# Tuning a minibinder against a TOBE domain-containing protein

The target is a TOBE domain-containing protein from Bradyrhizobium shewense, or possibly one domain of it: MVFQPPVLLMDEPLGALDKKLREELQIEIKTLHASLGVTIIYVTHDQEEALTMSDRIAVMDKGRIQQLGSPVSLYHKPISSFVADFIGKMNFLNGVVTGLGDRRIDIAVSGQTLNVAQSQIGGHEDITVGRSVRIAARPESLSPTEESERAIACEIETSIFLGAHRTLIVRTEDGTQLQVQIPSSHLESGVPPRGRTFVRLDPTTVRVFAGEV

The starting design is a 64-residue minibinder: SDRYFLNIMENKKSKISTFSIKLKDKEYQKNFIESMEELGKELDVEATFETDGLTVKVTLKKKD

A model of the two together, with the target as the first chain:
Amino acid sequence: MVFQPPVLLMDEPLGALDKKLREELQIEIKTLHASLGVTIIYVTHDQEEALTMSDRIAVMDKGRIQQLGSPVSLYHKPISSFVADFIGKMNFLNGVVTGLGDRRIDIAVSGQTLNVAQSQIGGHEDITVGRSVRIAARPESLSPTEESERAIACEIETSIFLGAHRTLIVRTEDGTQLQVQIPSSHLESGVPPRGRTFVRLDPTTVRVFAGEV
Amino acid sequence: SDRYFLNIMENKKSKISTFSIKLKDKEYQKNFIESMEELGKELDVEATFETDGLTVKVTLKKKD
């Protein structure tokens, strides 16, 4: 049996490369990992690289693990606002807890009531009625919608076409700026390039953290 | 910055993983060692350490 090295240590191997070469190298690293049967552990400051290359990621701050998990888990279930803000694009809105049920909570946010599961609360923080909270929502979990009691009134400041999707930069009445990501399959949706619009949060995908923005 | 990702591409066949990192100061070194012990528990591996100044060599060995 040929002795295989136990680990390949790479320190930010992809960070200096142009996009095309980086993608090619990522494929080669994944192929090497599969063919050699070794565990690879490496450091990067590049979130895209971390999310695409890893089975698990440890988010590190000052030498300490802030969260350890799969890319999917870190992206969708960050345990703190620090991790939520560190990975990907994230919108934060201020809210106040207005009701507590057995498995759900009600949050007043931007003039609307958001009902979320207790499992959507980050960490192990105590949440009580009257507590200030931050609601974290990914740009792809916001959508333009008709005016309703579950919609946030916004003004469109910018609309950027990026091919596979369009990004709207909007501002709520209280001055909060949000990014909204719309799939290009909705190019004929009738969403205006500017002016007033209404935005709906997906109550099933938000994360809630104690504290204020 | 002191913020980064440890990317872990696992293979259940690997029995020993070794890497080195140079830390900013002794406090970060202490924190890092404690974090690697925690990581070892999560990966079900034994973590051992060799230090040389601010550099830590981490060896992760499968228990079984």

The binder's first strand lies between two target strands, making backbone hydrogen bonds to target Ile40, Tyr42 and Thr44 on one side and Arg56, Ala58 and Met60 on the other. The following loop passes target Gly37 to Thr39, the second strand runs near target Val7 and Leu9, and the binder's helix covers the target from Lys62 to Leu68. All structures and binding effects here are computed predictions, not laboratory measurements.

## The first strand and its neighbors

The first mutant is N7V. Binder Asn7, in the first strand, hydrogen-bonds to target Tyr42 through both backbone and side chain, and rests against target Ala50. Carrying N7V, the binder is predicted to attach more firmly than the starting design, so this becomes the running best.

Valine keeps the backbone bond and adds contact with target Met53 and Ser54. The side-chain bond goes, as does one from binder Ser14 to target Thr39. A nonpolar, strand-favoring residue probably suits this partly greasy spot better than an amide does.

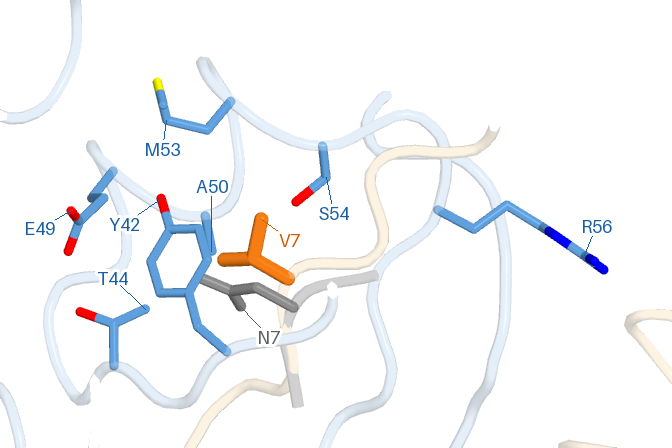
N7V, with the old side chain in gray, the new one in orange, and target residues including Tyr42, Ala50, Met53 and Ser54 in blue. In every panel, a dashed line is a polar contact in that particular model; the discussion ignores those that don't recur across predictions.

K13V replaces a binder loop lysine that only grazes target Gly37. Versus the running best, this variant is predicted to be about equally good, and Lys13 stays. Valine merely brushes target Gly37 and Val38, presumably burying too little surface to matter.

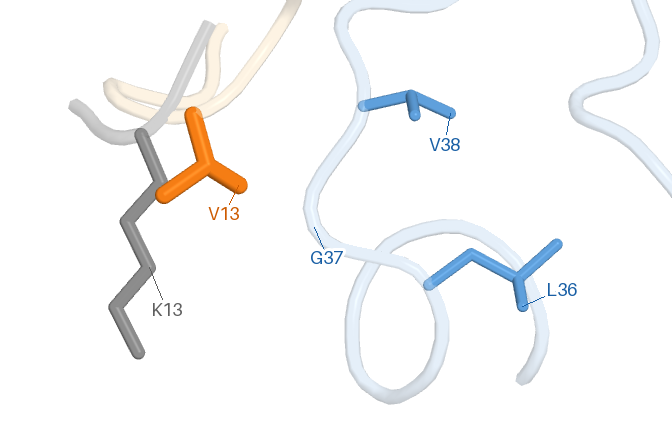
K13V beside target Leu36, Gly37 and Val38.

F5M changes a first-strand residue surrounded by the target: binder Phe5 touches Thr44 through Gln47, along with Ala50, Ile57, Val59, Phe86 and Ile87. The replacement boosts predicted affinity and is carried forward.

Methionine retains the backbone bond to target Thr44 and nearly the same neighbors, while binder Ser14 regains its bond to target Thr39. The contacts alone hardly explain the gain, but a flexible chain may fit this pocket more comfortably than a rigid ring.

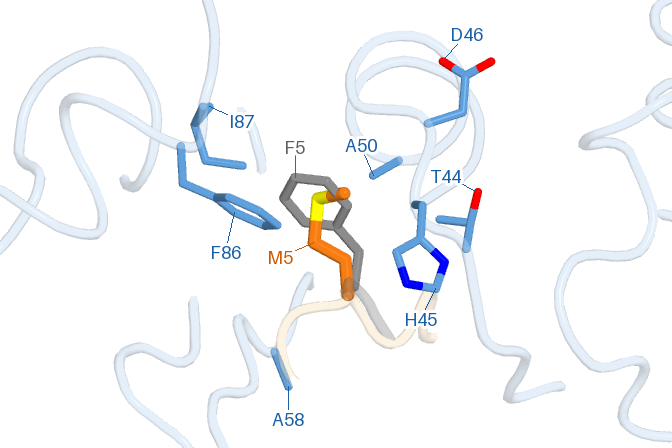
F5M among target Thr44, His45, Ala50, Phe86 and Ile87.

In the binder's second strand, F19V replaces a ring lying against target Leu9 and Ile41. It is expected to make a looser binder than the running best, so Phe19 stays.

Valine still reaches target Leu9 but not Ile41. Binder Ser14 also loses contact with target Val38, and binder Ser17 its bond to target Thr39. The smaller side chain probably cannot span this hydrophobic patch.

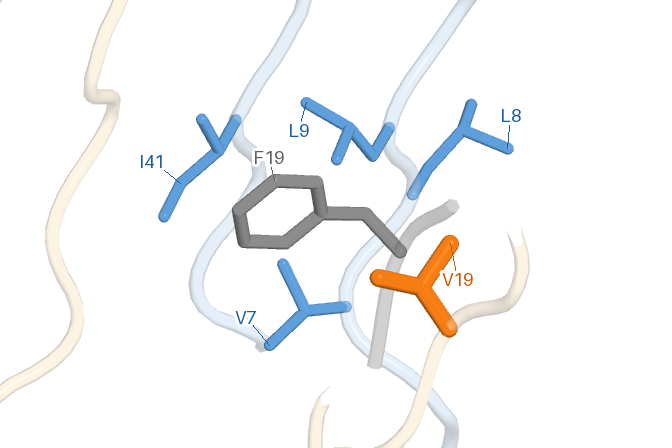
F19V near target Val7, Leu8, Leu9 and Ile41.

K15V alters binder Lys15, a loop residue with no lasting target contact. Here the computed affinity improves, and Val15 joins the running best.

Valine settles against target Val38, while binder Ser14 gives up its own contact there and its bond to target Thr39. The likely benefit is that a nonpolar side chain covers Val38 better than serine does.

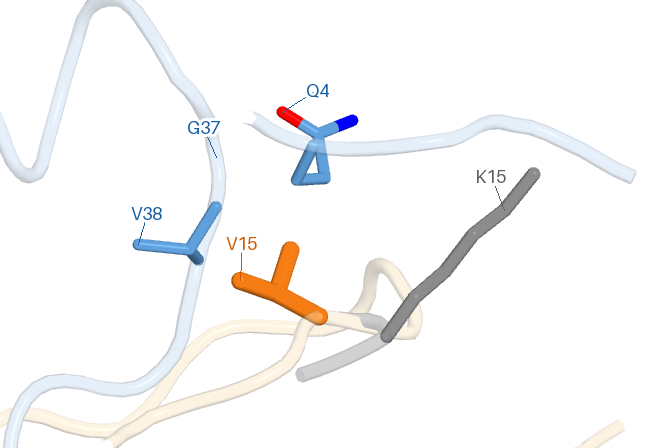
K15V near target Gln4, Gly37 and Val38, with the old binder laid onto the new pose.

The next mutant combines L6F and E10L. Binder Leu6, in the first strand, sits against target Val43, Ala58 and Met60, and binder Glu10, in the loop, forms a salt bridge with target Arg56. Set against the running best, the pair is predicted to bind worse, and neither is kept.

Phe6 additionally reaches target Ile41, which binder Phe19 stops touching. Leu10 keeps the backbone bonds to target His33 and Asp55 but cannot pair with the arginine's charge, and binder Asn11 gains a bond to His33. Either the missing salt bridge or competition between the rings could be responsible.

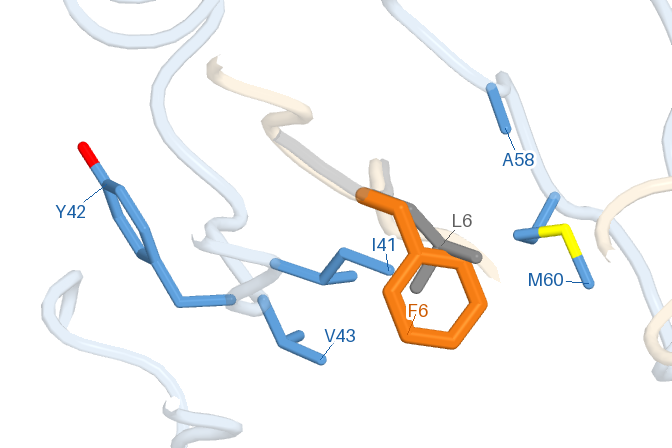
L6F among target Ile41, Val43, Ala58 and Met60.

S20N changes a serine in the binder's second strand that skims target Leu9. Carrying S20N, the binder is modelled to attach with much the same firmness, so Ser20 remains. Asparagine makes only glancing contact with target Val7 and Met10, suggesting a position at the fringe of the site.

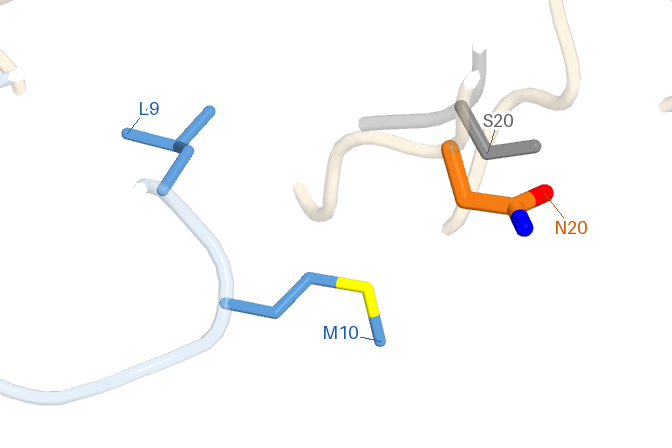
S20N beside target Leu9 and Met10.

N11L and T18N come together. Binder Asn11, in the loop, touches target His33, Gly37 and Val38 and bonds through its backbone to target Thr39, while binder Thr18, in the second strand, just reaches target Val7. Versus the running best, this variant is predicted to be a far weaker binder, and it is dropped.

Leu11 loses the Val38 contact and the Thr39 bond, and binder Glu10 loses its backbone bond to target His33. Asn18 sits more fully against Val7. A disturbed loop is a plausible cause, although neither replacement is tested alone.

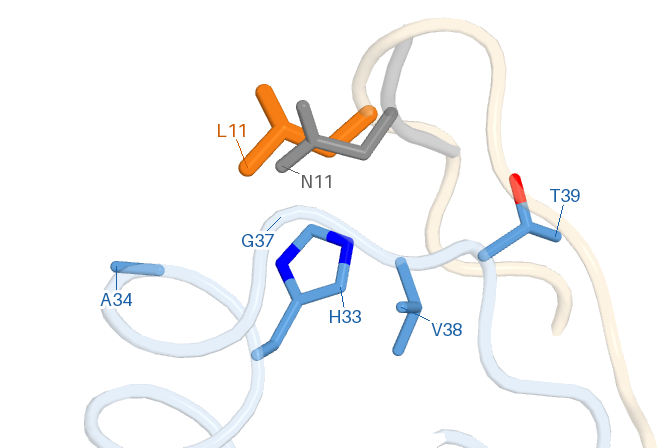
N11L near target His33, Gly37, Val38 and Thr39.

I8Q replaces binder Ile8, which lies against target Ile41 and Arg56 and makes backbone bonds to target Asp55 and Arg56. The replacement severely compromises predicted affinity, so Ile8 stays.

Glutamine preserves those interactions and even reaches target Thr39. However, binder Met9 loses its packing against target Ile40, and Leu39 and Glu42 of the binder's helix both leave target Leu68. A polar amide probably fits poorly here, and the loss of a branched strand residue may unsettle neighboring parts of the interface.

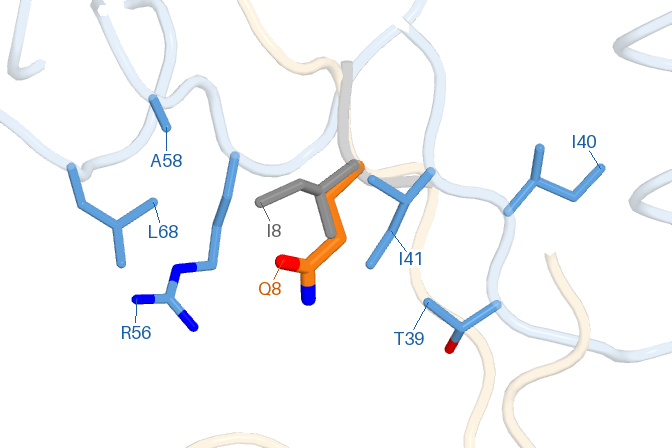
I8Q among target Thr39, Ile41, Arg56 and Leu68.

M5L revisits the pocket where binder Met5 touches target Thr44 through Gln47, Ala50, Ile57, Val59 and Phe86. It is expected to make the binder neither appreciably tighter nor looser, and Met5 is retained.

Leucine keeps the backbone bond, trading packing against target Thr44, His45 and Asp46 for contact with Ile87. Taken with F5M, this suggests that the pocket accepts either medium-sized hydrophobic chain more readily than phenylalanine.

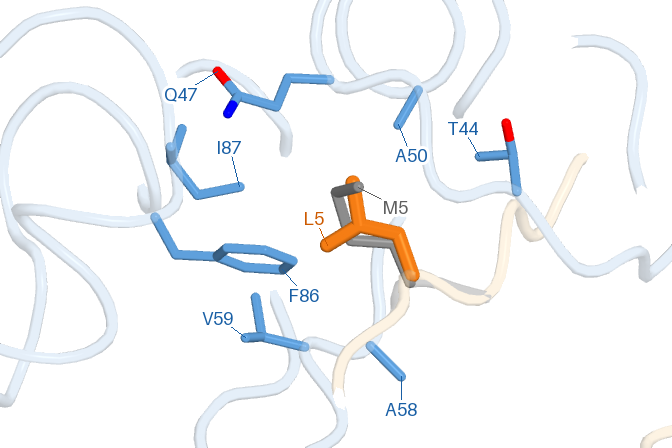
M5L among target Gln47, Ala50, Val59, Phe86 and Ile87.

## The helix and the connecting loop

S14I is paired with E42S. In the binder's loop, Ser14 now has no persistent target contact, whereas Glu42 in its helix forms a salt bridge with target Arg56 and touches target Leu68. This combination weakens computed affinity and is set aside.

Ile14 only grazes target Thr39, Ser42 scarcely reaches Arg56, and binder Leu39 also loses Leu68. The helix may have lost an anchor, or isoleucine may restrict the loop; this mutant cannot separate the two.

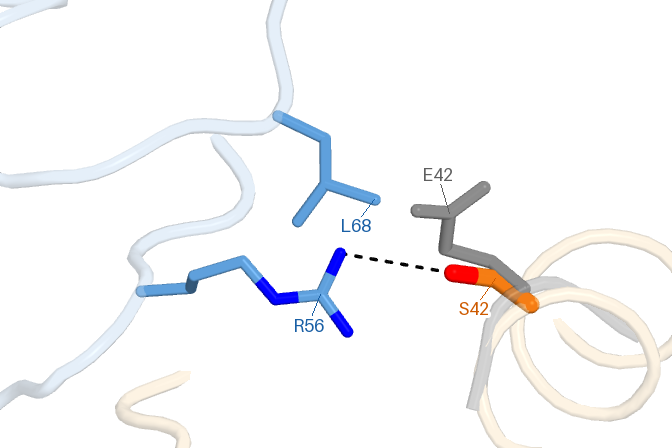
E42S beside target Arg56 and Leu68.

K13Y returns to binder Lys13, which by now rests against target Gly37 and shares a backbone hydrogen bond with it. Compared with the running best, predicted binding is about equivalent, and lysine stays. Tyrosine makes the same contacts. Since valine is also neutral here, side-chain identity seems to matter little.

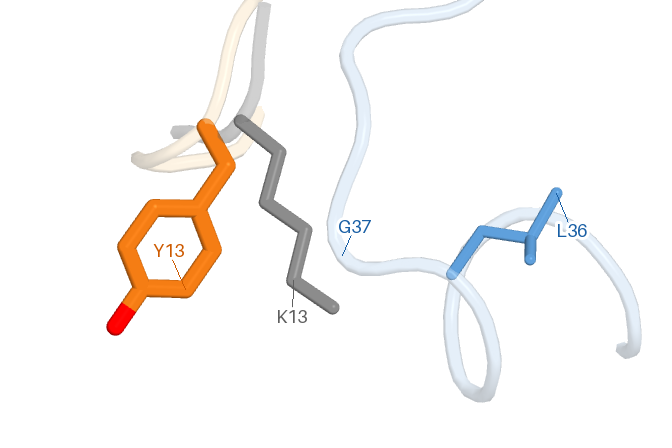
K13Y beside target Leu36 and Gly37.

S14G removes the side chain of binder Ser14, still without a stable partner on the target. Carrying S14G, the binder is predicted to attach more firmly, and it becomes the running best.

Gly14 makes a backbone hydrogen bond with target Thr39, and binder Lys12 gains one with target Gly37. Glycine allows backbone angles that are costly for serine or isoleucine, which probably lets the loop line up with the target.

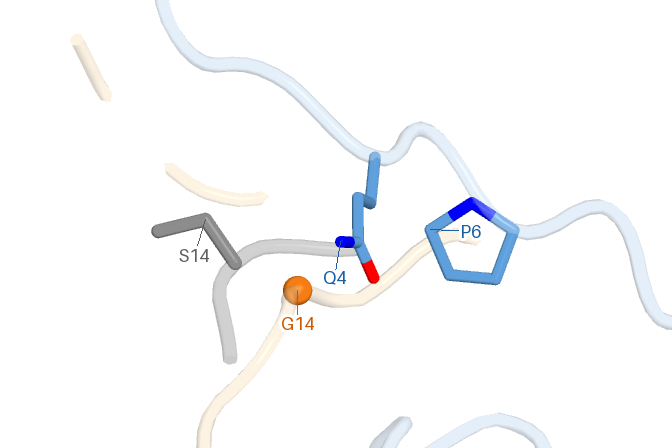
S14G with target Gln4 and Pro6.

The next mutant carries N11G and L60F. Binder Asn11 hydrogen-bonds to the backbone of target His33, touches target Gly37 and Val38, and bonds to target Thr39. Binder Leu60, in the fourth strand, contacts target Ile41. Versus the running best, this variant is predicted to be the stronger binder, and both replacements are kept.

Gly11 retains only the Thr39 bond, and binder Met9 loses its backbone bond to His33. In return, binder Ile16 gains contact with Val38 and a backbone bond to Thr39. Phe60 stays against Ile41, now joined by binder Leu43. Glycine may give the loop freedom that leucine would not, or the larger ring may improve packing, but neither can be credited alone.

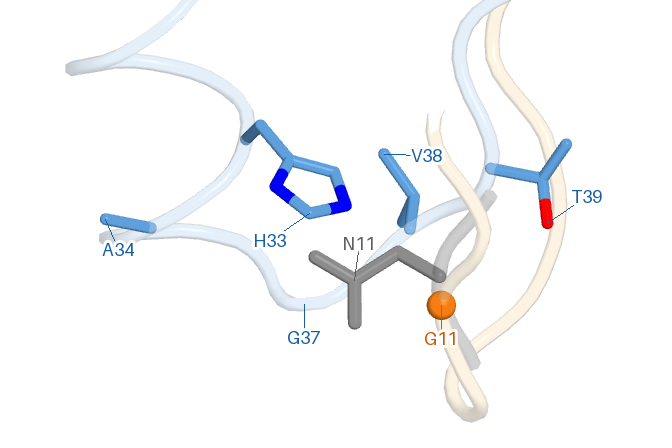
N11G near target His33, Gly37, Val38 and Thr39.

## The strand ends

R3K sits at the start of the first strand, where binder Arg3 forms a salt bridge with target Asp61, leans on target Phe82 and Phe86, and bonds through its backbone to target His45. The replacement leaves predicted affinity about unchanged, and Arg3 stays.

Lysine still touches Asp61 and both rings, without the salt bridge or the His45 bond. A long, positively charged side chain may be sufficient here.

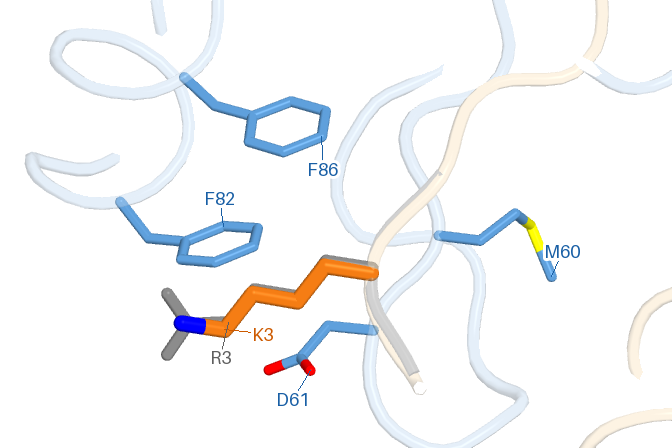
R3K among target Met60, Asp61, Phe82 and Phe86.

K22H changes binder Lys22, a second-strand residue with no sustained target contact. It is expected to make the binder neither noticeably tighter nor looser, and is not adopted.

Histidine finds no partner either, which probably explains the indifference. Elsewhere, binder Ile21 gains contact with target Val43, while binder Arg3 loses its bond to target His45.

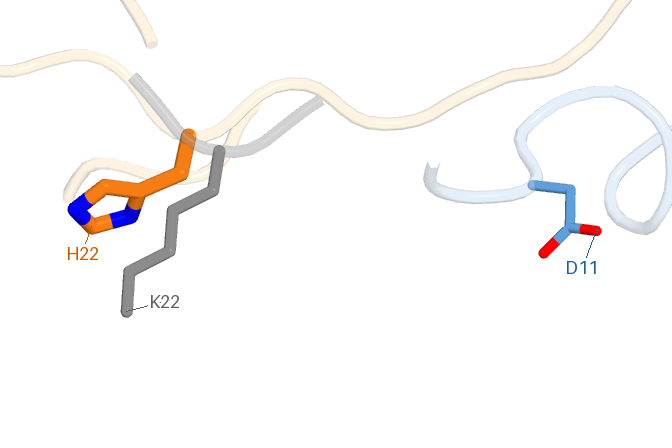
K22H with target Asp11.

## The whole interface

The overall best design carries F5M, N7V, N11G, S14G, K15V and L60F: SDRYMLVIMEGKKGVISTFSIKLKDKEYQKNFIESMEELGKELDVEATFETDGLTVKVTFKKKD

It is predicted to bind far better than the starting design, and its interface is modelled with confidence.

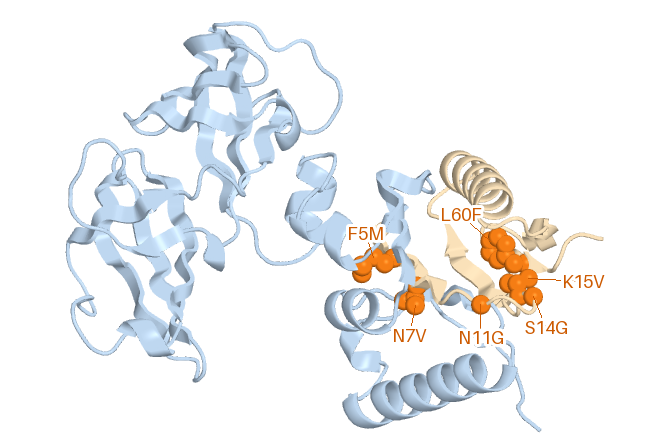
The final complex, with the target in pale blue, the binder in pale orange, and side chains that differ from the start as orange spheres.

The predictions favor a binder whose first strand pairs with the target along both edges and presents well-fitted nonpolar side chains: methionine or leucine at binder position 5, valine at 7 and isoleucine at 8. In the binder's loop they favor glycine at 14 and valine at 15, while glycine at 11 is supported only together with phenylalanine at 60. Binder position 19 benefits from a ring large enough to reach target Ile41, position 3 accepts arginine or lysine, and positions 13, 20 and 22 tolerate the replacements tried.

The predictions argue against a polar residue such as glutamine at binder position 8, against shrinking Phe19, and against the N11L and T18N pair. They also favor keeping binder Leu6, along with the Glu10 and Glu42 salt bridges to target Arg56, although that evidence comes only from double mutants.